# Tuning a minibinder against a BspA family surface protein

A tyrosine on a target helix marked the binding site, with an aspartate and an asparagine nearby. Beside that helix lay strands bearing valines, isoleucines and acidic side chains. The target was a BspA family leucine-rich repeat surface protein from Vibrionales, possibly a single domain of it, and the binder was a 63-residue miniprotein.

Target sequence: MQLKSLMLTAALLASGPLFASEQETITCDSKTPGTVMIENDEIFVIVNDKLIRNSDYWQNFLDGNIQLCTSHVTDMSDLFAKDQYFNQDISRWDTSRVTNMDRMFSGAKRFDQDLTHWDVKRVSRHTDFAKGSGLSEDSLPTFTQ

Starting binder: MKLFRLMKKRSKRLRKKLKKYFKNFFIVEPYPSGDDTVTVLVKNSNGNFTRFDFDAEAIEKIL

Backbone model:
Amino acid sequence: MQLKSLMLTAALLASGPLFASEQETITCDSKTPGTVMIENDEIFVIVNDKLIRNSDYWQNFLDGNIQLCTSHVTDMSDLFAKDQYFNQDISRWDTSRVTNMDRMFSGAKRFDQDLTHWDVKRVSRHTDFAKGSGLSEDSLPTFTQ
Amino acid sequence: MKLFRLMKKRSKRLRKKLKKYFKNFFIVEPYPSGDDTVTVLVKNSNGNFTRFDFDAEAIEKIL
Repeated sequence: MQLKSLMLTAALLASGPLFASEQETITCDSKTPGTVMIENDEIFVIVNDKLIRNSDYWQNFLDGNIQLCTSHVTDMSDLFAKDQYFNQDISRWDTSRVTNMDRMFSGAKRFDQDLTHWDVKRVSRHTDFAKGSGLSEDSLPTFTQ
Repeated sequence: MKLFRLMKKRSKRLRKKLKKYFKNFFIVEPYPSGDDTVTVLVKNSNGNFTRFDFDAEAIEKIL
């Protein structure tokens, strides 16, 4: 059995460790939903429950044009349900106010990002959160409810 | 006339800087839309226009 030594070297050498491994949650508690902020030389749109499901913002996020700041979001159910190709790094999403993650990655076959740092203490609904996804047990957040 | 040319130059510079963030998309002329807000319209790959409202802090970081 090969140890995990190759994953250490690949992450460091391939993508620049500052962007790949040093993740800080992007927060925007004091910013108005519907506006834009610049953080780490990236465009973030501040979204709430309505705006995260706005088709124009969502498509621009999927296209890689923008990132989303999610501090105002409480319901993330079904966001990536049945999206077979999604695999962008959303480990920096602020999940601290989310209560519902039902089916969030259900059927997201290629999604394999590390979600272990998500604050999911308020999540009370997470049925089929990762069913049929590419997430390993080691990448899941720790639900407490 | 003078004001029109000044606004045109400012918008053009901001548009050039914004291309860093929207490389593959067409940016329509940025315009002031509030006290501290600049609106940018972006034509994305599916032909739709998306409205982005930049506050003064965001504009300062771009320029």

All structures and effects on binding were computed rather than measured, so they may be mistaken. Each variant was made by mutating the parent, meaning the best binder up to that point.

## 1. T50->H/A58->V

T50->H/A58->V was predicted to destabilize the complex severely. On the binder's third strand, T50 had rested against target D56 and Y57 and hydrogen-bonded to N60. Histidine bonded to both D56 and N60 but left Y57, while binder F52 lost touch with target Y57 and N60. In the binder's second helix, V58 only grazed target I38. The larger histidine may have disturbed its neighbors, although its effect was not isolated.

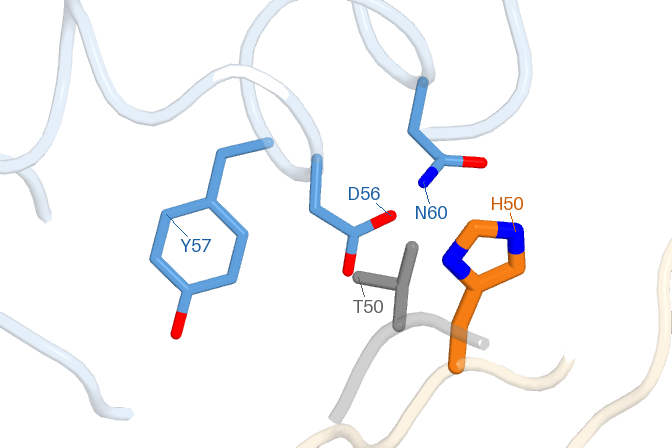
Binder T50->H beside target D56, Y57 and N60, with the old side chain in gray, the new one in orange and target residues in blue. Each close-up shows one of several predicted models, with close polar atoms joined by dashes; the discussion ignores those that don't recur across predictions.

## 2. K20->V/F54->V

Predicted binding was weaker with K20->V/F54->V. Binder K20, in the first helix, gave up its salt bridge to target D41. On the third strand, F54 had spanned target V36 and I43, whereas valine reached only V36. Binder T50 and F52 also lost contact with target N60. Either the missing charge or the smaller hydrophobic surface could have contributed.

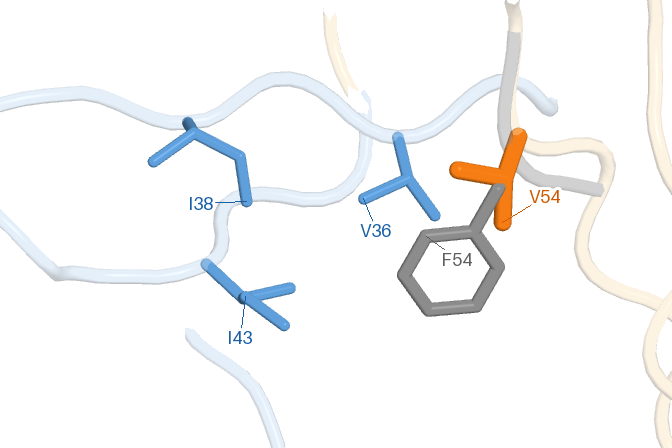
Binder F54->V with target V36, I38 and I43.

## 3. F25->S/T50->Y/F54->V

The combination F25->S/T50->Y/F54->V was computed to be highly unfavorable. In the parent, F25 on the first strand had leaned on target N65, T50 on the target helix, and F54 on target V36 and I43. The variant could not be placed reliably on the target, so there were no new contacts to interpret.

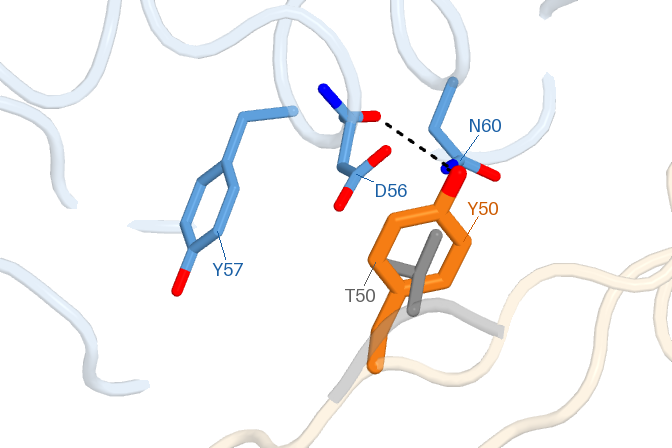
Binder T50->Y near target D56, Y57 and N60.

## 4. Y21->E/S45->N/F54->L

For Y21->E/S45->N/F54->L, the predicted effect was strongly negative, and no dependable binding geometry emerged. Binder Y21, in the first helix, had touched target I43 and hydrogen-bonded to D41, while binder loop residue S45 had bonded to target D63. Glutamate near D41 might have been repelled, but the altered loop and the loss of the binder's F54 ring were also possible causes.

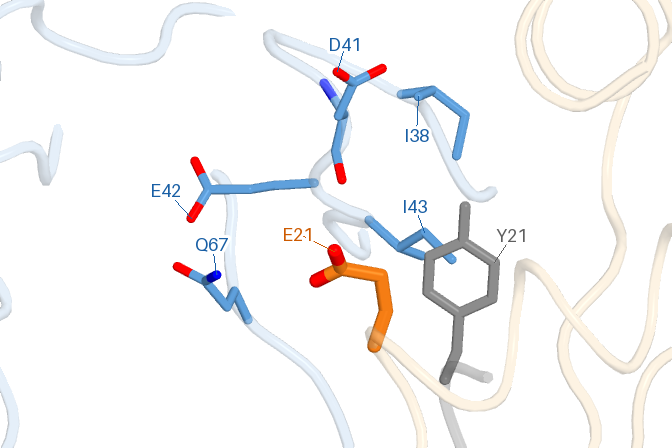
Binder Y21->E among target I38, D41, E42, I43 and Q67.

## 5. Y21->D/F52->N

The Y21->D/F52->N variant was predicted to bind more weakly, leaving the starting design as the parent. Binder F52, on the third strand, had nestled among target V36, V45, Y57, N60 and I66. Neither new side chain kept a lasting contact, and the binder adopted a different pose. A small polar amide probably suited that largely hydrophobic pocket poorly, and aspartate offered a like charge to target D41.

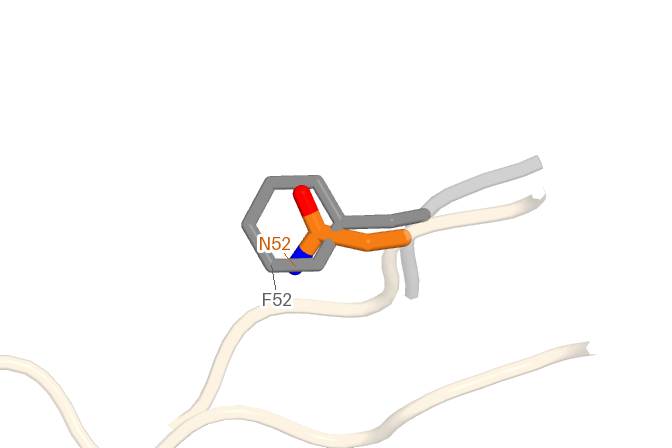
Binder F52->N, with the old binder laid onto the new pose and no target residue close enough to draw.

## 6. R10->N/D53->K

R10->N/D53->K was predicted to stabilize the complex, and both mutations were carried forward. Binder position 10, in the first helix, had no persistent partner before or after. Position 53, on the third strand, kept its backbone hydrogen bond to the backbone of target V36, and the lysine added packing against target T35. Binder N24 also gained a hydrogen bond to target N65. Trading a negative charge for a positive one plausibly suited this acidic site, though neither mutation was tested alone.

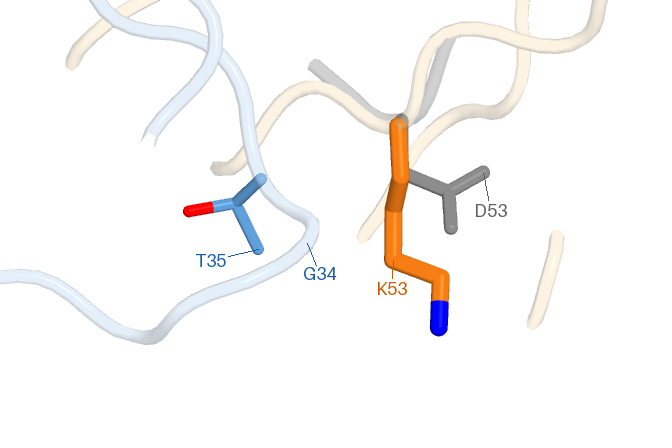
Binder D53->K alongside target G34 and T35.

## 7. N48->R/K61->R/I62->F

With N48->R/K61->R/I62->F, predicted binding was stronger, and this variant became the parent. On the third strand, binder N48 had lacked a steady partner, but arginine formed a salt bridge with target D56. In the second helix, R61 preserved the lysine's contacts with target I38 and E39, while F62 extended the packing from target I38 to I43. The new charge pair and broader hydrophobic cover may have outweighed the contacts that binder N24 and F25 lost with target N65.

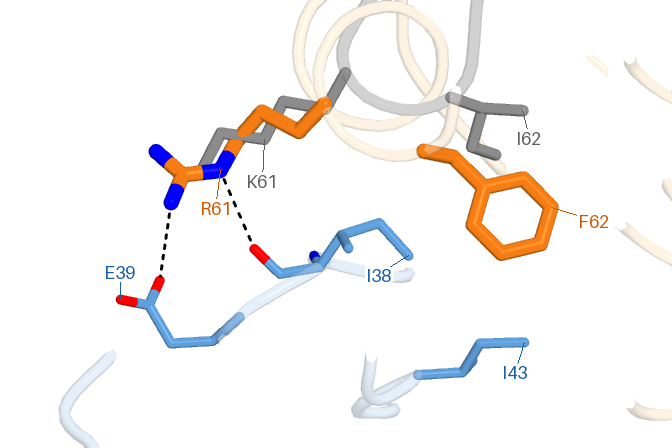
Binder K61->R/I62->F with target I38, E39 and I43.

## 8. Y21->F/F22->M/F52->Y

Y21->F/F22->M/F52->Y had a negative predicted effect. Lacking a hydroxyl, binder F21 lay against target D41, E42 and I43 without the parent's hydrogen bond to the D41 backbone. Binder loop residue 22 shifted from target I43 and I66 to the polar N65. Binder Y52 stayed in the pocket and hydrogen-bonded to target N60. The lost bond, poorer hydrophobic packing or the cost of burying a hydroxyl might each have mattered.

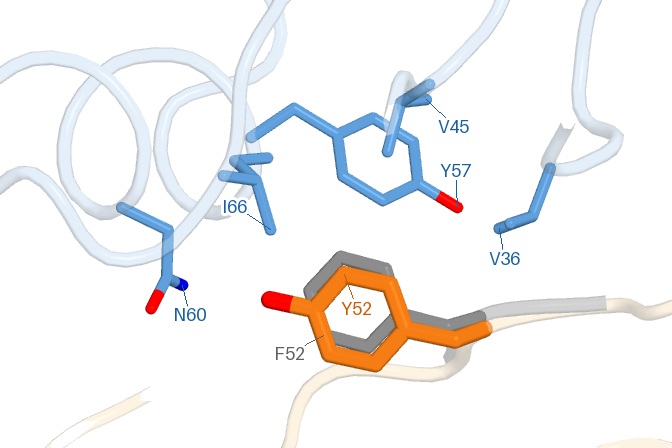
Binder F52->Y amid target V36, V45, Y57, N60 and I66.

## 9. R48->G/K53->H/F54->A

Predicted binding became far weaker after R48->G/K53->H/F54->A, with no trustworthy placement of the binder. These third-strand positions had engaged target D56, T35 and V36, respectively. Glycine could not form the salt bridge, and alanine offered little surface to bury. Both also tend to support strands poorly, so the binder's own structure may have suffered.

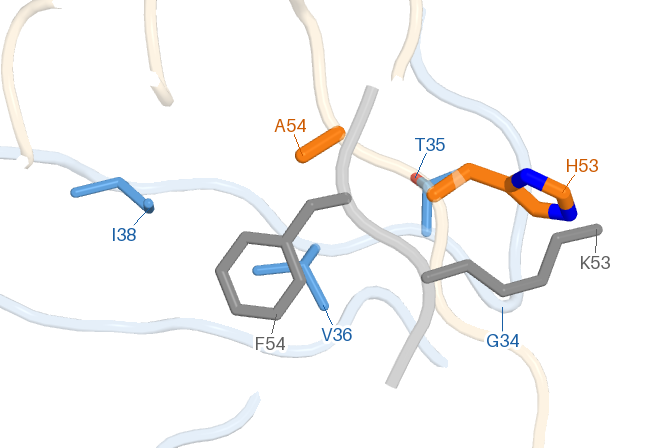
Binder K53->H/F54->A near target G34, T35, V36 and I38.

## 10. F52->V/A58->T/R61->K

F52->V/A58->T/R61->K was predicted to destabilize the complex greatly, and the bound arrangement was uncertain. Binder A58 had only brushed the target, and lysine at position 61 had paired with target E39 in earlier parents. Suspicion therefore fell on valine being too short for the pocket, although crowding by threonine could not be excluded.

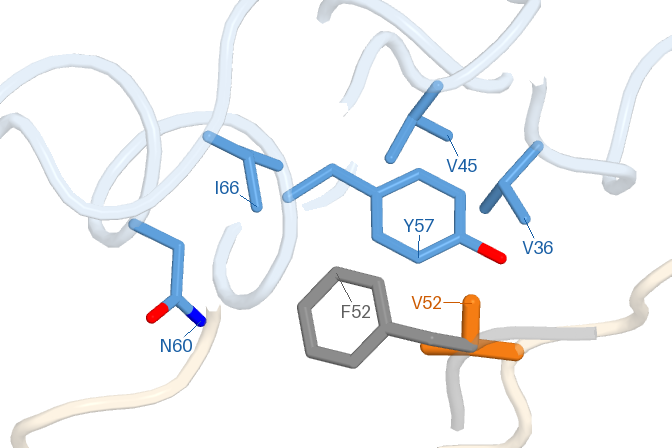
Binder F52->V with target V36, V45, Y57, N60 and I66.

## 11. R48->L/F52->M/E57->S

The R48->L/F52->M/E57->S variant was predicted to bind much more weakly. It replaced the pocket residue and removed the charges behind the salt bridges from binder R48 to target D56 and from binder E57, in the second helix, to target K31. Without a credible model of the complex, these changes could not be weighed separately.

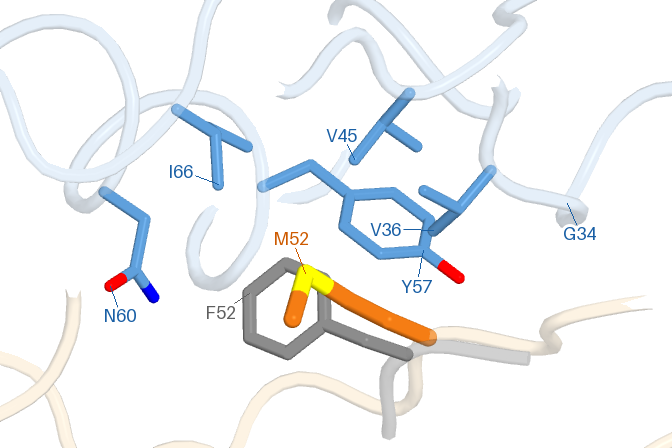
Binder F52->M among target G34, V36, V45, Y57, N60 and I66.

## 12. R51->Y

R51->Y left predicted binding essentially unchanged and was not kept. This third-strand position hydrogen-bonded to target Y57 through the binder's backbone, both before and after. A main-chain contact can survive a very different side chain, which probably explained the tolerance.

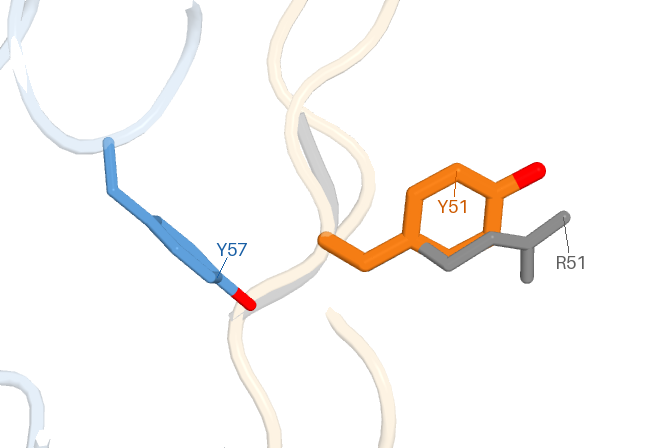
Binder R51->Y beside target Y57.

## 13. F52->M

On its own, F52->M was computed to be unfavorable. Methionine retained target V36 and I66 but no longer reached V45, Y57 or N60, and binder N44 exchanged its hydrogen bond to target N60 for packing against Q59 and N60. A flexible chain may have been costly to hold in this pocket. The penalty was smaller than in variant 11, suggesting that replacing binder R48, E57 or both had added to the loss there.

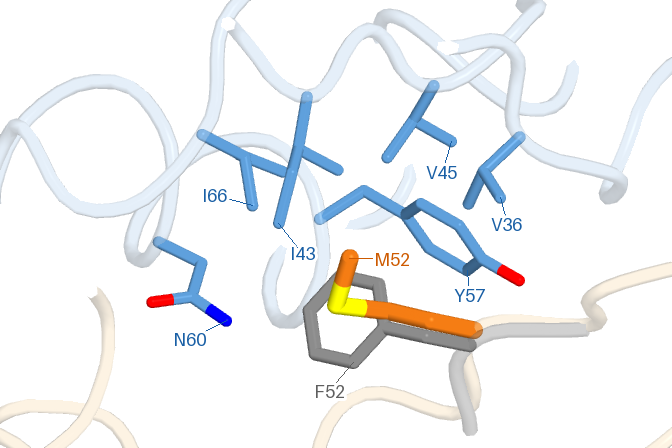
Binder F52->M with target V36, I43, V45, Y57, N60 and I66.

## 14. Y21->K/K53->T

The predicted effect of Y21->K/K53->T was neutral, so the parent stayed. Binder K21 still lay against target I43 but lacked the hydrogen bond to the D41 backbone, while binder T53 maintained the contacts with target T35 and V36. Elsewhere, binder F22 left target I66, and binder R61 lost its bond to the backbone of target I38. The contacts did not reveal what offset these losses.

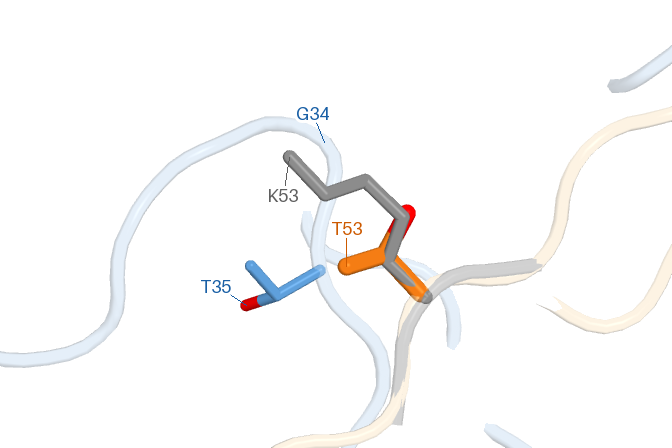
Binder K53->T next to target G34 and T35.

## 15. F52->L

F52->L was predicted to bind about as tightly as the parent and was not adopted. Leucine touched only target V36 and I66, just as methionine had, so the shortened reach alone could not explain methionine's penalty. Leucine's branched, less flexible shape may have fitted better, or the hydrogen bonding gained between binder S45 and target D63 may have compensated.

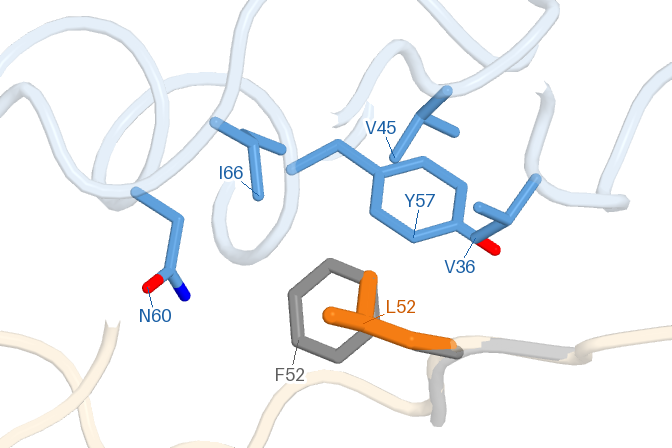
Binder F52->L amid target V36, V45, Y57, N60 and I66.

## 16. Y21->K

Y21->K alone was computed to be favorable and was retained. Like tyrosine, lysine lay against target I43 and hydrogen-bonded to the D41 backbone. Binder A58 settled onto target V36, while binder F22 lost target I66. Lysine plausibly supplied enough hydrocarbon for packing while bringing a positive charge toward target D41 and E42. Comparison with variant 14 suggested that K53->T had cancelled this benefit.

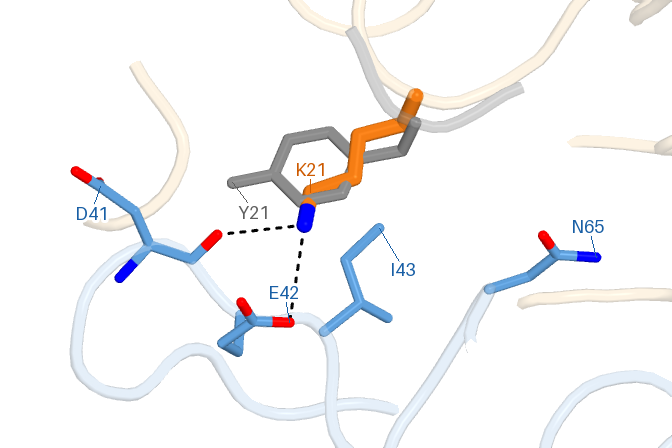
Binder Y21->K near target D41, E42, I43 and N65.

## What the predictions favored

Variant 16 was the best design overall. It carried R10->N/Y21->K/N48->R/D53->K/K61->R/I62->F and was predicted to bind far more tightly than the starting binder, with a confidently modelled interface.

Final binder: MKLFRLMKKNSKRLRKKLKKKFKNFFIVEPYPSGDDTVTVLVKNSNGRFTRFKFDAEAIERFL

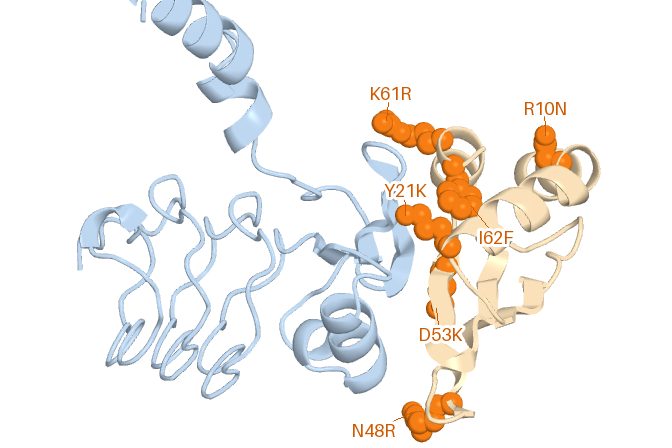
The whole final complex, with the target in pale blue, the binder in pale orange and side chains that differ from the start as orange spheres.

The binder's third strand carried the center of the interface, with backbone hydrogen bonds from position 51 to target Y57 and from position 53 to target V36. The predictions favored phenylalanine at binder position 52, in the pocket between those residues, with leucine tolerated and methionine less suitable. They also favored keeping the binder's small polar T50 against the target helix and its bulky F54 over target V36, though these were only changed in combinations. Binder F22 and F62 added hydrophobic cover around target I43 and I38.

Around that center, the predictions favored long, positively charged binder side chains: K21 near target D41, R48 opposite target D56, K53 along target T35 and R61 opposite target E39. Of these, only K21 was introduced alone. Binder E57 supplied the reverse pairing with target K31. The changes to avoid, all inferred from combined mutations, were acidic residues at binder position 21, large rings at 50, small or polar side chains at 52, smaller ones at 54, and removal of the surrounding salt bridges.